Designing a minibinder against an SCP-2 family sterol carrier protein

The surface this binder covers is a methionine-rich patch on an SCP-2 family sterol carrier protein from Endozoicomonas. It comprises parts of two helices, a short strand between them and the connecting loops. The binder has 89 residues and meets the patch with its second and third helices.

Target sequence: MSTVAEIIESMKTRFNADAAAGLDEVFQFDIEDADTYHLVIKDGNFDIVAGVHDDPSVTLIMDSETMVGVMSGEMDGMQAFMMGKLRAEGNMMLATKLNALFPN

Starting binder sequence: SRVEEIAREMMRIARELIRDNPNIEPNLRSLAKQVIDSLEKGELSREHFELIKIVFSPFVEKFKDAPEKFRRRLERLRDLSKEAVDELN

Folding the sequences together gives this model.
């Protein structure tokens, strides 16, 4: 069973630089029962950093089970969003790009 | 242009949705705000309208039993986004 930390590490190997072309954005993962992380995408590169960012482009709010399920592909992200398990603040259209940025 | 007319109508409806429904579901409020902000900034690409259509369609189904005025606004937003996609093909 994957933890948030394990999913974060797996994301580092899954990054699709082609999908990141032209993006200069910060995704914040506000995980209710785990550490907060932020993902910085810039110039076809990414960095995943523990902690709160001062000005994220989008903040995704969810518990650790939902984070692991959605980012592993075991849970449908749109379904989680519709059920309220995943909430979004800011530029939420960016959230639709996560699957292309970190394909399973 | 027709797409610009569609965008103005979508922004108007999204503003009304937020204004008239202070207890609106938080993700739907965020989506409505994103529609306003993105279209004001001139994001009128086919891909952008397709994303709006895709995200709004499940909300139309989720709220199919809501009061008629609320439901029709959601339906109109979905339908306008589809029309914009069709205009940009």
């Amino acid at each position: 069973m994957s933890t948030v930390a394990e999913i974060i590490e797996s994301m580092k190997t899954r990054f699709n630089a082609d999908a990141a072309a032209g993006l200069d954005e910060v995704f914040q993962f506000d995980i209710e029962d785990a550490d907060t992380y932020h993902l910085v995408i810039k110039d076809g590169n990414f960095d995943i950093v523990a902690g709160v960012h001062d000005d994220p482009s989008v903040t995704l709010i969810m518990d650790s089970e939902t984070m692991v399920g959605v980012m592993s592909g075991e849970m449908d992200g749109m379904q989680a969003f519709m059920m309220g398990k995943l909430r979004a603040e800011g530029n939420m259209m960016l959230a639709t790009k996560l699957n292309a940025l970190f394909p399973n | 242009s027709r797409v610009e007319e569609i965008a103005r109508e979508m922004m108007r409806i999204a503003r009304e949705l937020i204004r008239d429904n202070p207890n609106i579901e938080p993700n739907l409020r965020s989506l409505a705000k994103q529609v306003i902000d993105s279209l004001e900034k001139g994001e009128l690409s086919r891909e952008h309208f397709e994303l709006i259509k895709i995200v709004f369609s499940p909300f139309v189904e989720k709220f199919k039993d809501a009061p008629e005025k609320f439901r029709r606004r959601l339906e109109r937003l979905r339908d306008l986004s589809k029309e914009a996609v069709d205009e940009l093909n």

At the start, binder helix 2 runs past the target's strand, with N27 and S30 hydrogen bonding to target backbone and L31 and Q34 lying near the target's M92. On helix 3, L51 touches the target's M93, while P58, F59 and K62 gather around its M82. All structures and binding outcomes here are computer predictions, not measurements. Each step makes a mutation in the working design, the best binder so far, and is judged against it.

1. L31N appears to compromise predicted binding severely. The binder's L31, on helix 2, rests against the target's M92, and with asparagine there the model cannot place the binder with confidence. A polar amide is probably a poor partner for methionine, since it gives up water without gaining hydrogen bonds. Leucine stays.

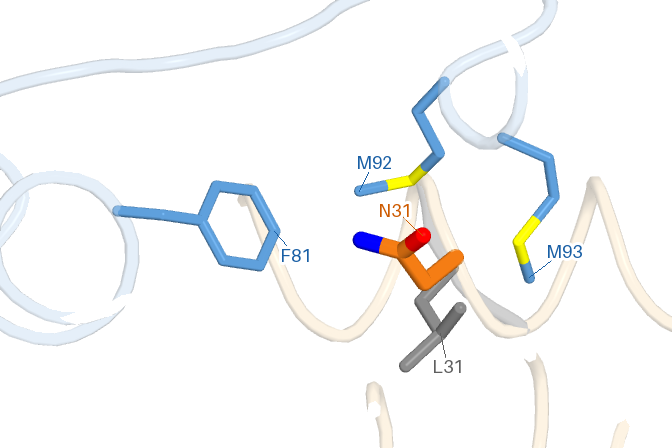
L31N laid onto the earlier design's pose near target F81, M92 and M93, with the old side chain gray, the new one orange and target residues blue. Dashes in these pictures mark polar contacts in a single prediction; a bond that most other predictions lack is treated as absent in the text.

2. Put simply, F59K is predicted to make the binder stick far less tightly. F59, on helix 3, lies against the target's F81 and M82, whereas the lysine variant has no reliable docked position. The likely cost is putting a charge on a greasy surface. The mutation is dropped.

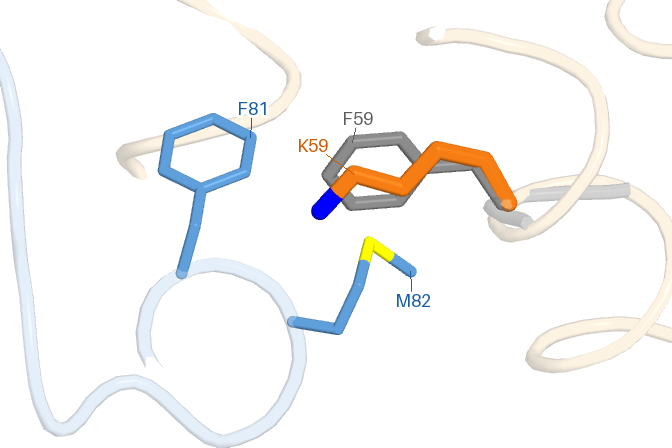
F59K laid onto the earlier design's pose, beside target F81 and M82.

3. It seems that Q34L is inconsequential for predicted binding. The glutamine on helix 2 touches the target's N91, M92 and M93, while leucine reaches only M93. A better chemical match to methionine may offset the narrower contact. The working design keeps glutamine.

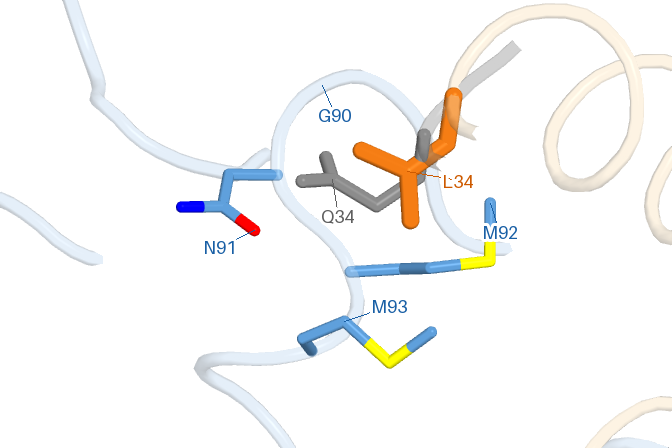
Q34L with target G90, N91, M92 and M93.

4. For S30I, the computed call is binding much weakened relative to the working design. The small serine on helix 2 hydrogen bonds to the backbone of the target's A88 and touches M92; with isoleucine, no trustworthy complex emerges. Isoleucine has no hydroxyl and is bulkier, and either difference could be responsible. Serine stays.

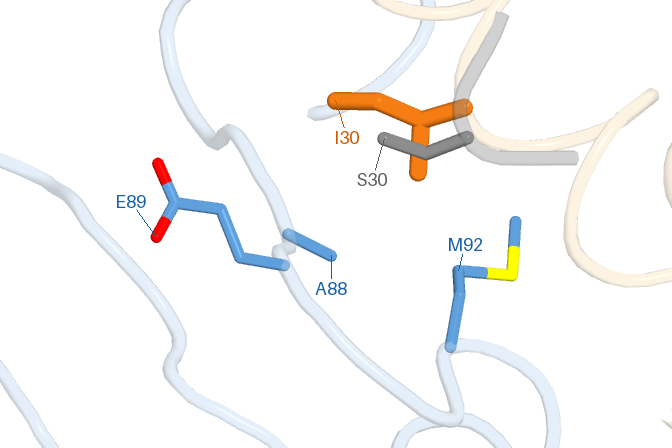
S30I with target A88, E89 and M92.

5. Our model suggests that Q34Y enhances recognition of the target. Tyrosine keeps glutamine's contacts with the target's N91, M92 and M93 and adds a hydrogen bond to N91, while the binder's V55 comes to touch M93. A broad ring bearing a polar group plausibly suits this spot, where an asparagine adjoins methionines. Q34Y enters the working design.

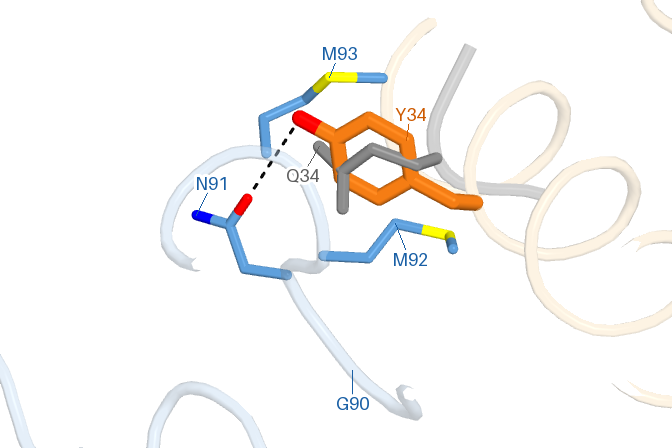
Q34Y with target G90, N91, M92 and M93.

6. If K62Q goes ahead, the working design is expected to remain the better binder. K62, on helix 3, both leans on the target's M82 and hydrogen bonds to its backbone. Glutamine keeps the touch but loses the bond, perhaps because it is shorter and uncharged. Lysine is retained.

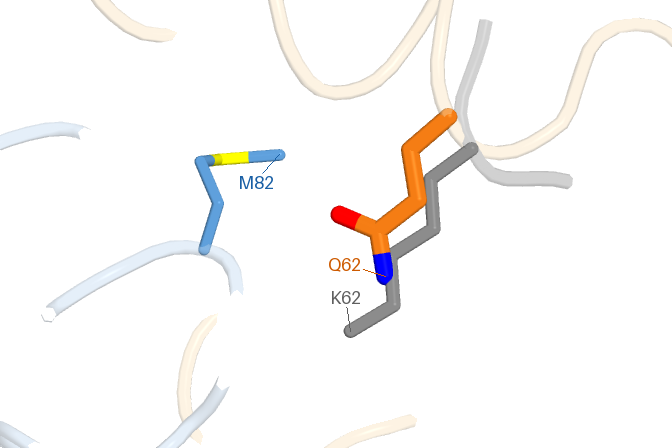
K62Q with target M82.

7. L51F appears to boost predicted binding greatly. Leucine at this helix 3 position reaches only the target's M93, whereas phenylalanine spreads across M92, M93 and T96. Flexible methionine side chains settle well against aromatic rings, which may explain the gain. It comes even though the binder's Y34 loses its hydrogen bond to N91 and V55 leaves M93, so neither contact seems essential. L51F joins Q34Y in the working design.

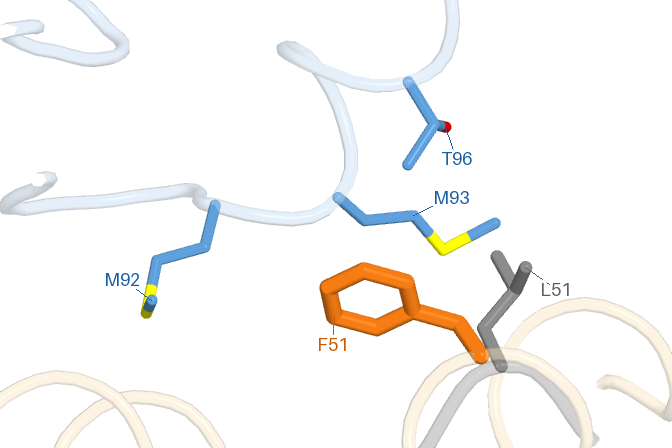
L51F with target M92, M93 and T96.

8. In plain terms, P26R leaves the binder sticking about as before in the model. The proline on helix 2 makes no lasting contact with the target. Arginine reaches the target's R87 but brings positive charges together, and the binder's S30 slips off M92. These gains and losses may cancel. Proline stays.

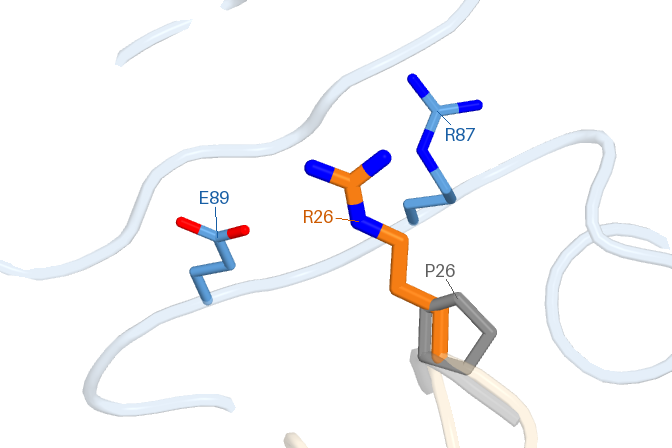
P26R with target R87 and E89.

9. Placed in the working design, I54E seems to matter little for predicted binding. Neither isoleucine nor glutamate at this helix 3 position holds a steady contact with the target. The charge is presumably tolerated because it can stay in water. The mutation is not kept.

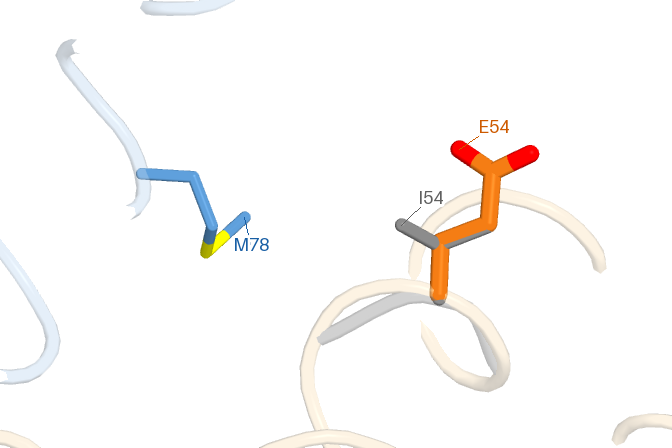
I54E with target M78.

10. The computed call on L31I is weakened binding. Isoleucine keeps leucine's contact with the target's M92 and adds F81, so the contacts alone do not explain the loss. Branching next to the backbone may fit less well here or make helix 2 less stable. Together with step 1, this suggests that both shape and hydrophobicity matter, and leucine remains.

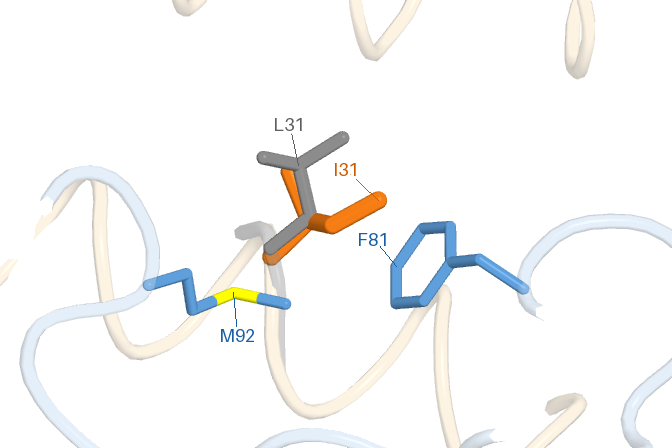
L31I with target F81 and M92.

11. The model suggests that I54L does not appreciably affect recognition of the target. Leucine only grazes the target's M78, where isoleucine has no regular contact. With glutamate also neutral, position 54 appears to lie at the margin of the interface. Isoleucine stays.

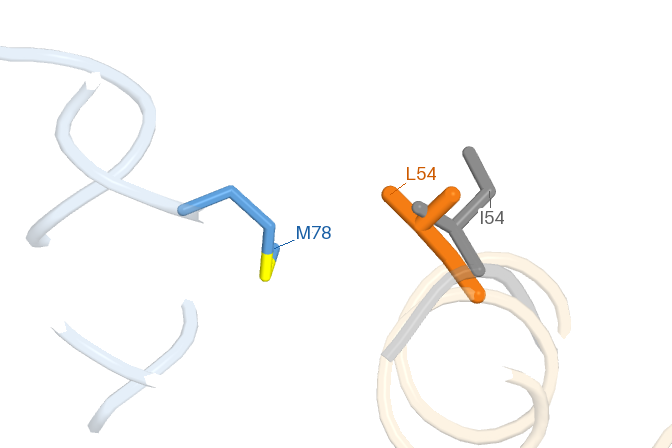
I54L with target M78.

12. Should F51E go ahead, the working design is predicted to be the better binder by far. Phenylalanine covers the target's M92, M93 and T96, but glutamate hardly brushes M93. The binder's Y34 also loses M92, and although its hydrogen bond to N91 and the V55 contact with M93 return, they do not compensate. A carboxylate seems ill suited to this largely nonpolar patch. F51 is retained.

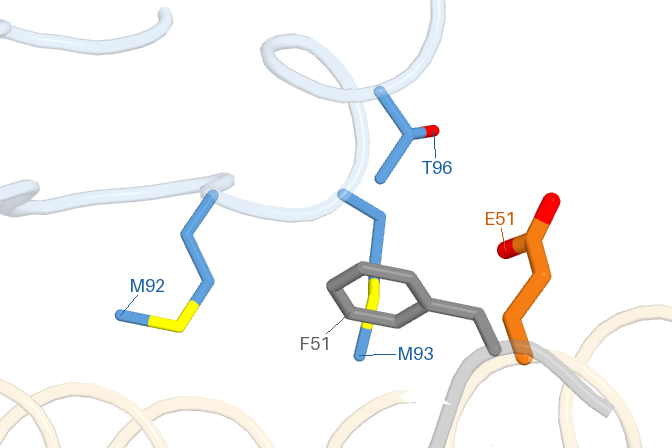
F51E with target M92, M93 and T96.

13. N27S appears to compromise modelled binding heavily. The asparagine on helix 2 hydrogen bonds to the backbone of the target's F81, L86 and A88 and lies against F81 and R87. Serine holds on to F81 alone. The binder's S30 also loses its bond to A88, and both S30 and L31 leave M92, though V55 picks up M78. The amide, which can both donate and accept hydrogen bonds, probably anchors this whole stretch of helix. Asparagine stays.

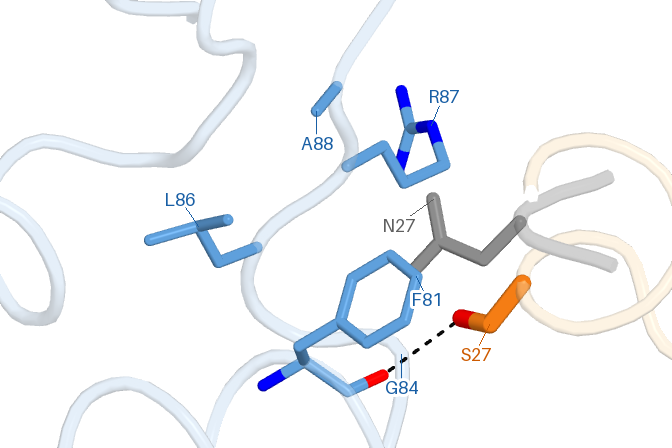
N27S with target F81, G84, L86, R87 and A88.

14. Simply put, F59L is predicted to let the binder stick about as tightly as before. Leucine keeps the target's M82 but gives up F81, and the binder's K62 no longer presses against M82. Set beside the lysine of step 2, this suggests that position 59 needs a nonpolar side chain, though not necessarily a ring. With nothing gained, phenylalanine remains.

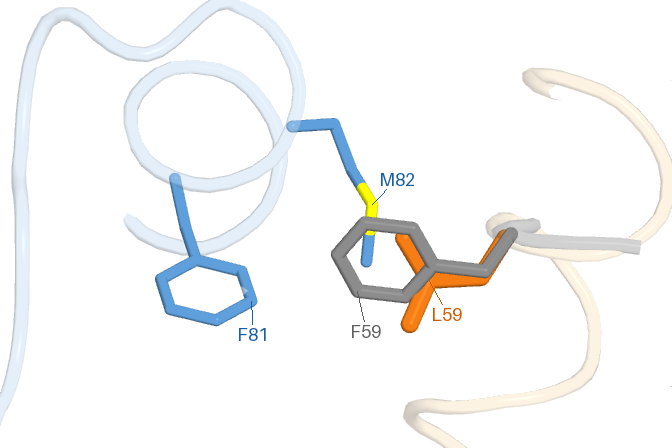
F59L with target F81 and M82.

15. It seems that P58L, placed in the working design, is favorable to predicted binding. The proline on helix 3 touches only the target's M82, while leucine also reaches M78; elsewhere, the binder's S30 loses its touch on M92. The longer nonpolar side chain probably helps by bridging the methionines, and removing proline may also ease the helix. P58L is carried forward with Q34Y and L51F.

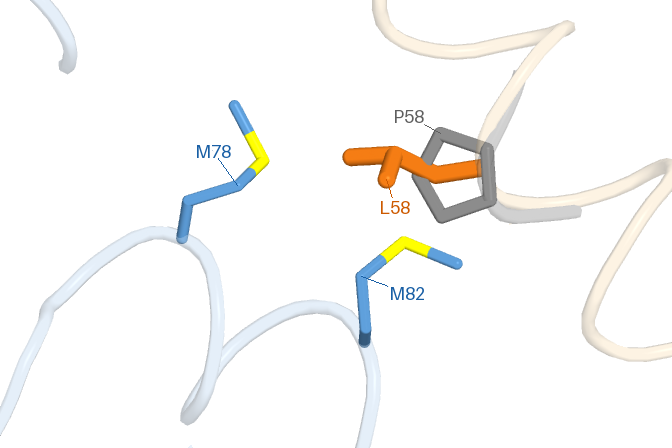
P58L with target M78 and M82.

16. For Y34W, the computed call is binding essentially unchanged. Tryptophan covers the target's N91, M92 and M93 as tyrosine does, and makes the hydrogen bond to N91 that tyrosine lacks in the current design. The bond brings no clear gain, which hints that the aromatic surface is what counts here. Tyrosine stays.

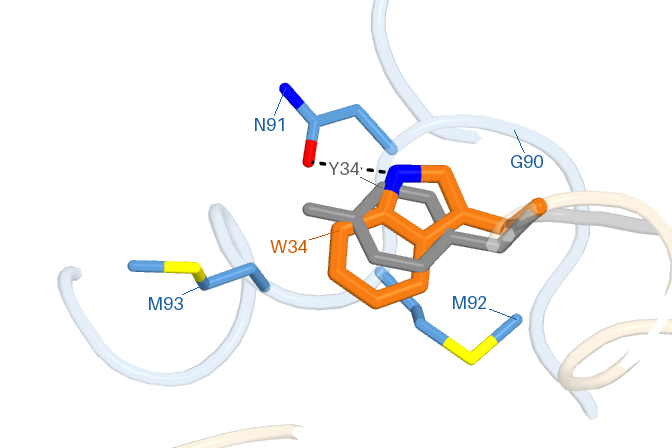
Y34W with target G90, N91, M92 and M93.

17. Our model suggests that L58M makes little difference to recognition of the target. Methionine spans the target's M78 and M82 just as leucine does, consistent with a site that rewards nonpolar reach without demanding one exact shape. Leucine is kept.

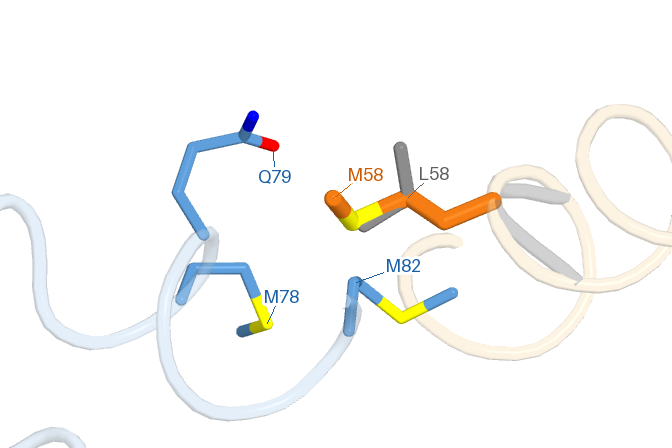
L58M with target M78, Q79 and M82.

The best design overall carries Q34Y/L51F/P58L and is predicted to bind far better than the starting binder, with a confidently modelled interface. In it, the binder's E47 also touches the target's M93, and V55 rests on M78.

Final binder sequence: SRVEEIAREMMRIARELIRDNPNIEPNLRSLAKYVIDSLEKGELSREHFEFIKIVFSLFVEKFKDAPEKFRRRLERLRDLSKEAVDELN

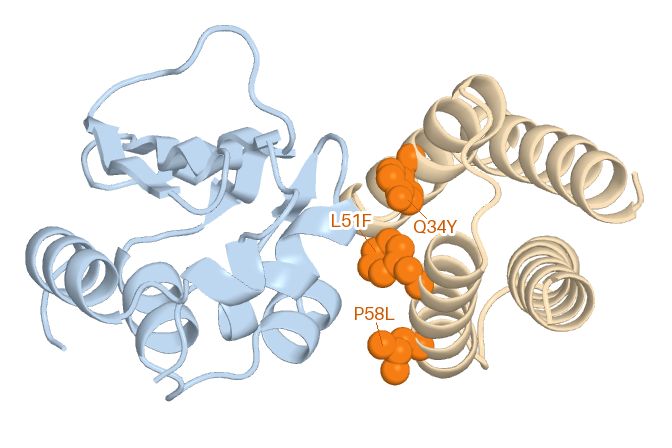
The whole final complex, with the target pale blue, the binder pale orange and the side chains that differ from the start shown as orange spheres.

For this target, the predictions favor broad nonpolar cover of the methionines, held in register by hydrogen bonds to exposed backbone. Over the target's M92 and M93, they favor phenylalanine at binder position 51, tyrosine or tryptophan at 34, and leucine at 31. Over its M78, F81 and M82, they favor leucine or methionine at 58 and phenylalanine or leucine at 59. The backbone bonds are best supplied by the binder's N27 to target F81, L86 and A88, by S30 to A88, and by K62 to M82.

The predictions argue against charge at binder positions 51 and 59, asparagine or isoleucine at 31, a bulky nonpolar residue at 30, and shortening the side chains at 27 and 62. Positions 26 and 54 tolerate the substitutions tried but gain nothing from them.